Biochemist: The target is a DUF6782 domain-containing protein from an unclassified Synechococcus, possibly just one domain of it.

Target sequence: MSAAAGIALLTLIAQMESAGQTRVLLFDDCPAGLEGFYAPSRNRIGLCRNNHNSDAALTSTLLHEAMHRLQHCRQPELAAQLDVEQRVDALEEEARALQRWSDQDPNTAAAWMRQRLKEQCSDRPRKLSKASLE

Starting nanobody sequence: EVQLVESGGGLVQPGGSLRLSCTTSTSIFRFFDRGWYRQAPGKQRELVASITSGGSTNYADSMKGRFTISRDNARNTVFLEMNNLTTEDTAVYYCNAYLNRGGKTGFDYWGQGTQVTVSS

Predicted structure:
């Protein structure tokens, strides 16, 4: 998909940043197999350009990681707890389900995600985490 | 190819100290949790210390305040300060970078290890 066929990737990134009150970082030096990540204690989405061959693939990864941002907004203490294995598996499956939807209909999936981020990340006290304190 | 490179191991007498370092060529691991693990001959690999991307630390109970983990994200380096060493601390020490994304989809990167030998 060219950027002209739908929302340009940079525009979508800005929409996710604004709606989710987060930042998206682009990397060209990620190790093989890493497509992207969400880091809750730093509140950052990372996208690995070097492991994608199209803007459509990057869009799919962006929406996957935006779901993890949404999950953090819904239950921030849960997202920081790494020892709840079953709950973590369910959160990853939720992100993969969104990604499968995005692969079929990226514009509708992106609009849905933007709306959910606006609803659930507004007025989020990001500075309460110890890692975010100045 | 991304590598985690441990250094600072070696031979030390009981009661001595060592500082282990783990350096990477990429800054993406500043967003990951980091850790030090060790494996003595005939034993399973065990956690020594971990530090989250936000700086929170955790230590195995047997380290008894003798070991300190820290990270310097500007230098892409994680440290393990080891004090009051005993022969029971003899092991290969591995550094780790980890991002938990649930079950089998987590990302987990390991160094090659550095030998620590505590002997008179």
């Amino acid at each position: 998909m060219s950027a002209a066929a739908g929302i340009a990737l940079l525009t979508l990134i800005a929409q996710m940043e604004s709606a989710g009150q987060t930042r998206v970082l682009l990397f060209d030096d990620c190790p093989a197999g890493l497509e992207g990540f969400y880091a809750p204690s730093r509140n950052r989405i990372g996208l690995c350009r070097n492991n994608h061959n199209s803007d459509a693939a990057l869009t799919s990864t962006l929406l996957h990681e935006a779901m993890h941002r949404l999950q953090h907004c819904r239950q921030p203490e849960l997202a920081a707890q790494l020892d709840v294995e079953q709950r973590v598996d369910a959160l990853e499956e939720e992100a993969r389900a969104l990604q499968r939807w995005s692969d079929q209909d990226p514009n509708t999936a992106a609009a849905w995600m933007r709306q959910r981020l606006k609803e659930q990340c507004s007025d989020r006290p990001r500075k309460l985490s110890k890692a975010s304190l100045e | 190819e991304v590598q985690l490179v441990e250094s600072g191991g070696g031979l030390v007498q009981p009661g001595g100290s060592l500082r282990l370092s783990c350096t990477t060529s990429t800054s993406i691991f500043r967003f990951f949790d980091r850790g030090w693990y060790r494996q003595a001959p005939g034993k399973q690999r065990e956690l020594v210390a971990s530090i989250t991307s936000g700086g929170s630390t955790n230590y195995a109970d047997s380290m008894k305040g003798r070991f300190t983990i820290s990270r310097d994200n500007a230098r892409n380096t994680v440290f393990l300060e080891m004090n009051n060493l005993t022969t029971e601390d003899t092991a290969v020490y591995y550094c780790n970078a980890y991002l938990n994304r649930g079950g089998k989809t987590g990302f987990d990167y390991w160094g090659q290890g550095t030998q620590v030998t505590v002997s008179s």

Structural biologist: All the structures, and the effect of every mutation, are computed predictions rather than measurements.

Biochemist: Numbering sequentially along each chain, the first candidate gives the nanobody Asp33Trp in CDR1, Ser53Tyr in CDR2 and Arg101Trp in CDR3. What happens?

Structural biologist: It ranks about level with the start, which remains the running best. The pose shifts, and Trp101 spreads across target residues including Tyr38, His68, Gln71 and Leu91, where the arginine met only His68. Trp33 newly reaches the target's Asp83 and Val84, while position 53 moves its hydrogen bond from target Ser41 to Arg42. The contacts don't explain why so much added packing brings no gain.

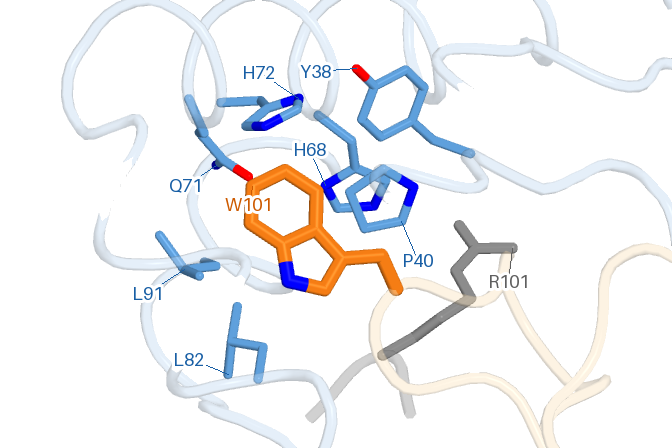
Arg101Trp, with the old side chain gray, the new one orange, and target residues including Tyr38, His68, Gln71 and Leu91 blue. In every panel, a dashed line is a polar contact in that particular model; the description keeps to bonds found in a majority of the models.

Biochemist: What about Phe31Trp in CDR1, with Leu99Arg and Thr105Ser in CDR3?

Structural biologist: The modelled interaction gets weaker. The binder's Phe31 lies on a largely hydrophobic patch formed by the target's Leu25, Phe27, Phe37 and Ala39, along with Arg42 and Arg44. Tryptophan keeps most of that but loses Phe27. Arg99 retains the contact with target Phe37 and adds a hydrogen bond to the Tyr38 backbone, while position 105 stays uninvolved. The pose also shifts, bringing binder Lys104 near the similarly charged target Arg96. No single mutation can be blamed.

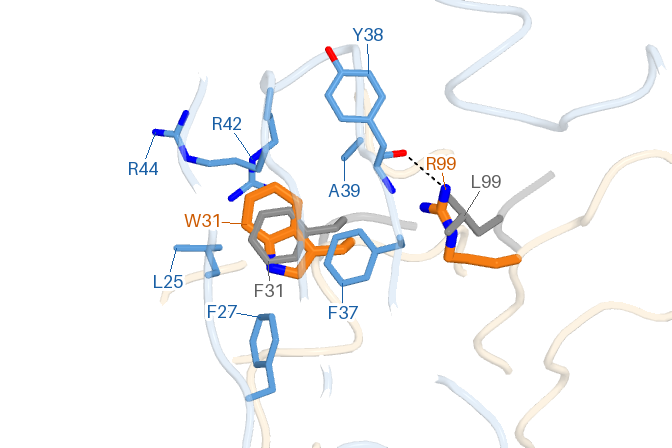
Phe31Trp and Leu99Arg, with target residues including Phe27, Phe37 and Tyr38.

Biochemist: And Arg30Phe alone, in CDR1?

Structural biologist: The ranking hardly moves, so it isn't kept. The binder's arginine sat close to the target's Arg42, and phenylalanine replaces that pairing of positive charges with packing. I infer that the repulsion costs little.

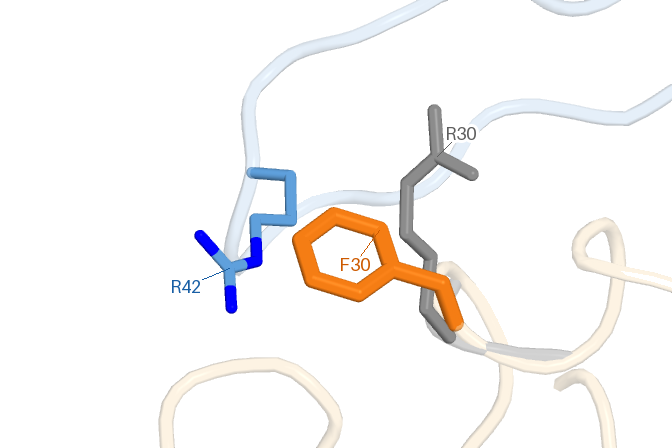
Arg30Phe beside the target's Arg42.

Biochemist: How does Phe31Arg fare together with Ser56Gly in CDR2 and Thr105Ile?

Structural biologist: That candidate ranks far lower, and the nanobody can't be placed reliably. Neither Ser56 nor Thr105 had a steady hold on the target, so suspicion falls on putting a charge where Phe31 covered the hydrophobic patch, though this combination can't establish that.

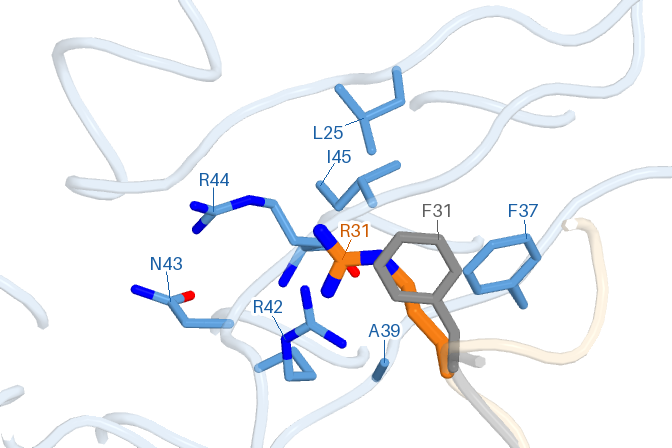
Phe31Arg laid onto the earlier design's pose, with target residues including Leu25, Phe37, Arg42 and Arg44.

Biochemist: What does Phe31Asn do by itself?

Structural biologist: Predicted binding is about unchanged, and the running best keeps Phe31. Of the ring's target partners, asparagine retains only Phe37. Meanwhile, binder Ser53 settles against target Arg42, binder Leu99 reaches target Ala39, and binder Arg30 is no longer close to Arg42. Those adjustments may compensate for the lost packing.

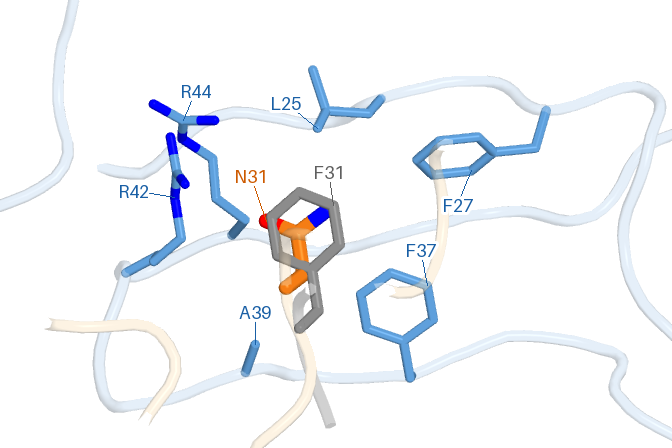
Phe31Asn, with target residues including Leu25, Phe27, Phe37 and Ala39.

Biochemist: And Ile28Asn, also in CDR1?

Structural biologist: It is predicted to weaken binding. The isoleucine nestles against the target's Phe27, Cys30 and Pro31, a nonpolar surface that probably offers an amide little in return for shedding water. The variant has no dependable pose, so its new contacts are unknown.

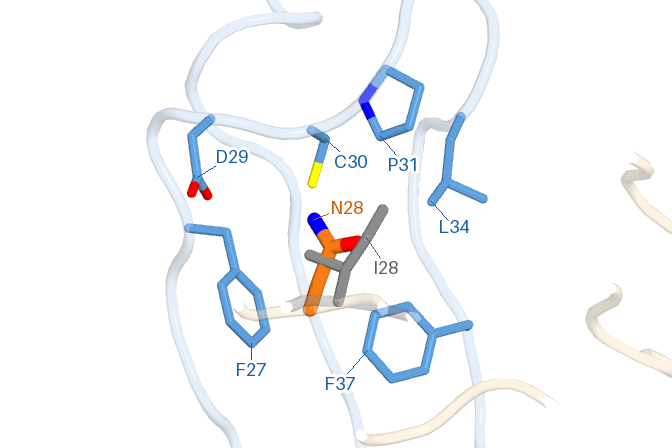
Ile28Asn, with target residues including Phe27, Cys30 and Pro31.

Biochemist: Suppose Phe32Met and Asp33Asn in CDR1 are combined with Phe107Trp in CDR3?

Structural biologist: The candidate ranks lower. Both binder phenylalanines rested on the target's Leu34, and in the shifted pose neither replacement makes a lasting contact. Asn33 gains a hydrogen bond to target Asp83, but that seems not to make up for uncovering the leucine. The individual effects can't be separated.

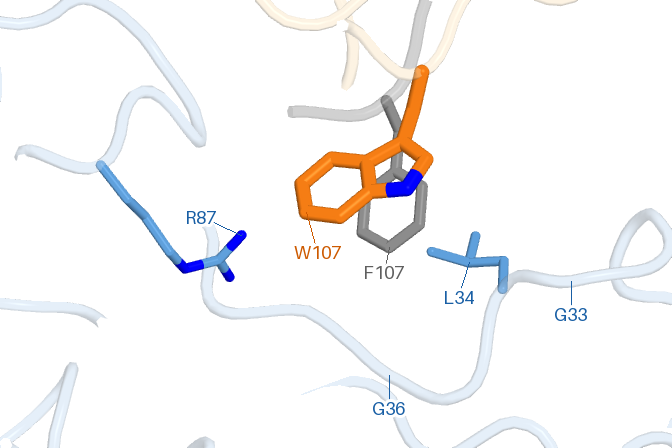
Phe107Trp, with the target's Gly33, Leu34, Gly36 and Arg87.

Biochemist: What happens with Phe31Gly?

Structural biologist: The modelled interaction gets much weaker, with no trustworthy pose. Glycine leaves no side chain to cover the patch around target Phe37, and it may also loosen CDR1. Asparagine still touched Phe37, which could be part of the difference.

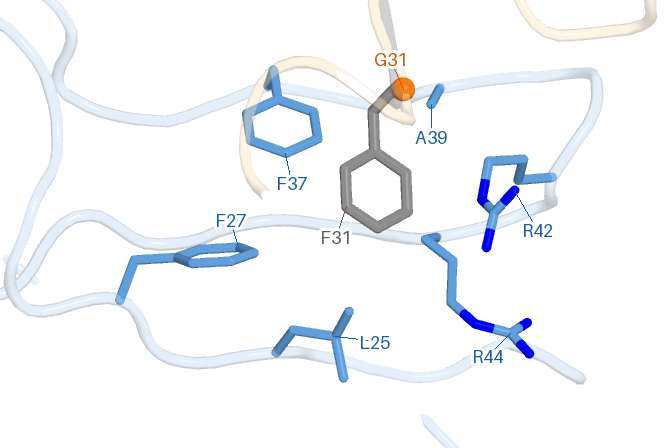
Phe31Gly, with target residues including Leu25, Phe27 and Phe37.

Biochemist: And Phe31Arg on its own?

Structural biologist: It ranks far lower, again without a reliable placement. This mutation alone is therefore enough to produce the kind of drop seen in the earlier combination. It probably both sacrifices the ring's packing and brings a positive charge up against the target's Arg42 and Arg44.

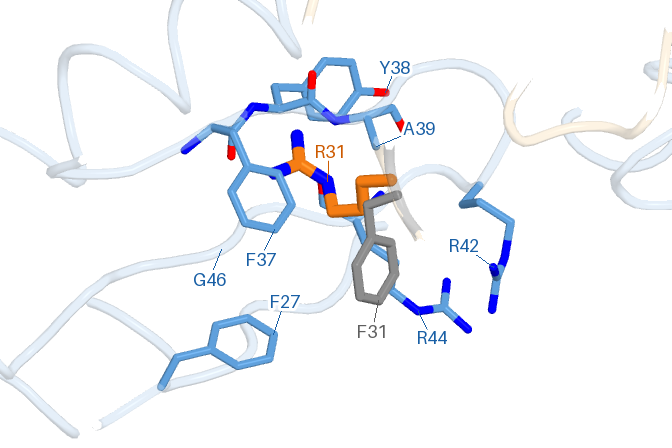
Phe31Arg laid onto the earlier design's pose, with target residues including Phe27, Phe37, Arg42 and Arg44.

Biochemist: How about Thr26His, at the start of CDR1?

Structural biologist: It makes no appreciable difference to the ranking, so the start is still the running best. Threonine hydrogen-bonds to the target's Asp29, and histidine bonds to that residue's backbone. Exchanging one polar link to this loop for another appears to be an even trade.

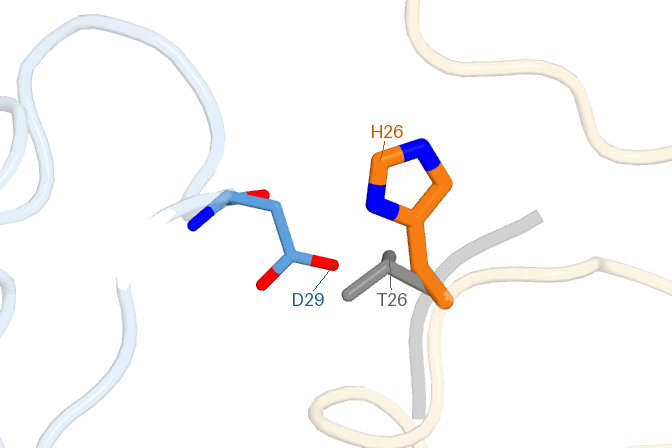
Thr26His beside the target's Asp29.

Biochemist: What comes of Phe31Lys with Gly54Asn in CDR2 and Arg101Tyr?

Structural biologist: Together they are predicted to weaken binding greatly, and the pose is too uncertain to read. Beforehand, Gly54 only grazed the target's Ser41, and Arg101 lay against its His68. Lysine at 31 is the likeliest cause, by analogy with arginine there, but it isn't tested alone.

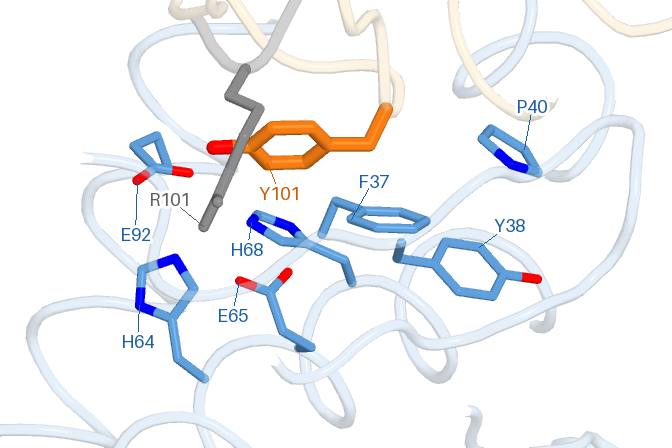
Arg101Tyr laid onto the earlier design's pose, with target residues including Tyr38, His64, His68 and Glu92.

Biochemist: And Tyr109Leu, in CDR3?

Structural biologist: The modelled interaction gets stronger, making this the running best. The tyrosine lay against the target's Pro31, which leucine only brushes. Around it, binder Phe107 picks up Pro31, and binder Ile28 exchanges Pro31 for target Phe37. The smaller side chain may help by letting its neighbours repack, although Ile28 also reaches Phe37 in candidates that gain nothing.

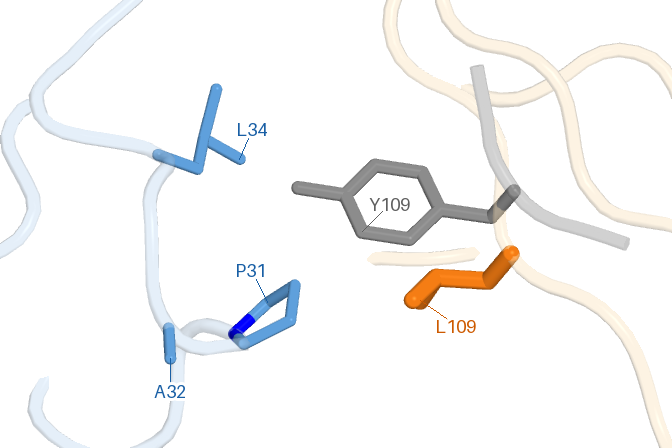
Tyr109Leu, with the target's Pro31, Ala32 and Leu34.

Biochemist: With Leu109 carried forward, what does Gly103Glu in CDR3 do?

Structural biologist: It roughly ties with the running best and isn't retained. The glycine skimmed the target's helical residues His68, Val88, Leu91 and Glu92. Glutamate makes a backbone hydrogen bond to target Asp89 but also puts negative charges close together, while binder Arg101 gains a salt bridge to target Glu92. The gains and the repulsion may cancel.

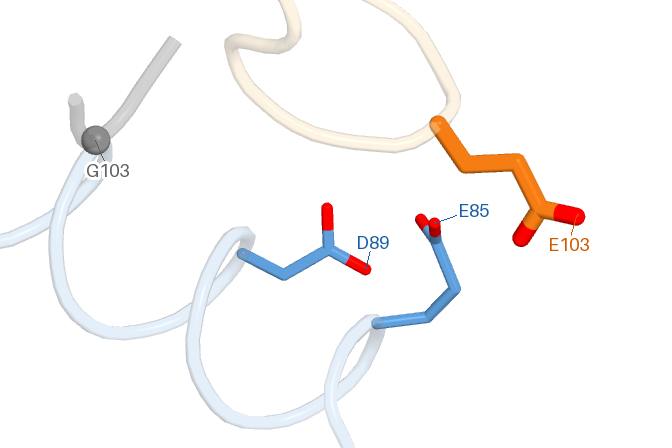
Gly103Glu, with the old binder laid onto the new pose beside the target's Glu85 and Asp89.

Biochemist: What about Phe31Asn with Lys104Phe in CDR3 and the reversion Leu109Tyr?

Structural biologist: This ranks lower than the running best. In a shifted pose, Asn31 again holds only target Phe37. Position 104 leaves target Glu92 for His68, Val88 and Leu91, and Tyr109 returns to target Pro31 as binder Phe107 loses it. Undoing the helpful leucine may contribute, and since Phe31Asn was neutral earlier, I wouldn't single it out.

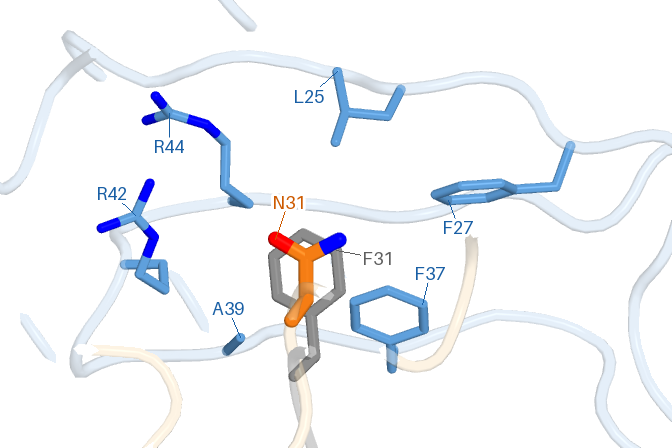
Phe31Asn, with target residues including Phe27, Phe37, Arg42 and Arg44.

Biochemist: And Gly54Asn with Gly102Trp in CDR3 and Leu109Tyr?

Structural biologist: The combination is predicted to strengthen binding and becomes the running best. Gly102 scarcely reached target Tyr38, whereas tryptophan lies against the target's helical His68, Gln71 and Leu91. Asn54 meets target Ser41, where glycine had no steady contact. As the pose shifts, binder Ser27 gains hydrogen bonds to target Asp29, and Tyr109 takes Pro31 back from binder Phe107. Burying a broad ring against the helices is a plausible source of the gain, but no candidate isolates it.

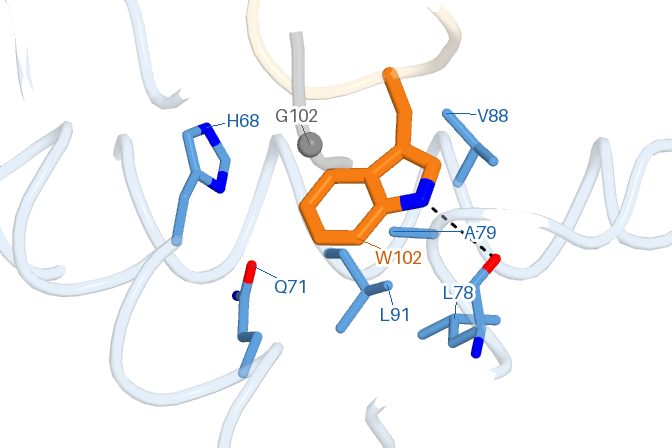
Gly102Trp, with the old binder laid onto the new pose and target residues including His68, Gln71 and Leu91.

Biochemist: Which design is best overall?

Structural biologist: That last candidate. With Tyr109 restored, it differs from the start only by Gly54Asn and Gly102Trp. It ranks far higher than the start, though its predicted interface is only moderately confident.

Final sequence: EVQLVESGGGLVQPGGSLRLSCTTSTSIFRFFDRGWYRQAPGKQRELVASITSNGSTNYADSMKGRFTISRDNARNTVFLEMNNLTTEDTAVYYCNAYLNRWGKTGFDYWGQGTQVTVSS

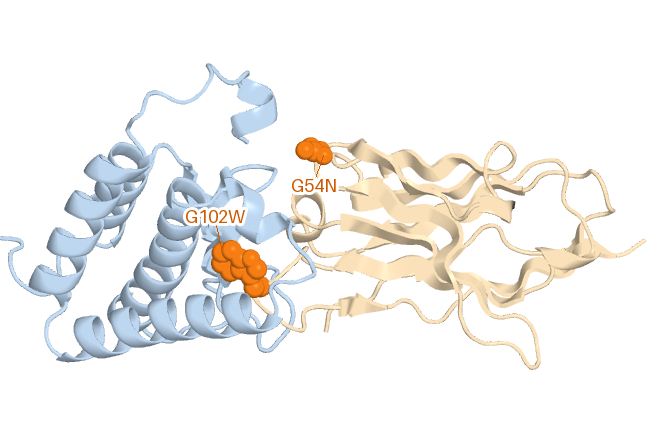
The whole final complex, with the target pale blue, the binder pale orange, and the side chains changed by Gly54Asn and Gly102Trp as orange spheres.

Biochemist: So what does this target want from a binder?

Structural biologist: The predictions favor hydrophobic cover for the target's strands around Phe27 and Phe37, supplied by the binder's Ile28, Phe31, Phe32 and Leu99. On the neighbouring target loop, they favor nonpolar partners too: binder Phe107 for Leu34, and binder Val2 and Tyr109 for Pro31. Leucine at 109 ranks higher in the starting background but is untested in the final one.

Small polar side chains complete the modelled interface, with binder Thr26 and Ser27 bonding to target Asp29, and binder Ser53 and Asn54 meeting target Arg42 and Ser41. Tryptophan at 102, facing the helices, is favored in company with Asn54, whereas combinations placing aromatics at 101 or 104 bring no gain.

Above all, the predictions argue against positive charge or glycine at binder position 31, although asparagine alone is tolerated there. They also disfavor asparagine at 28 and the combination that strips both phenylalanines from target Leu34. Extra contacts alone don't guarantee a higher ranking.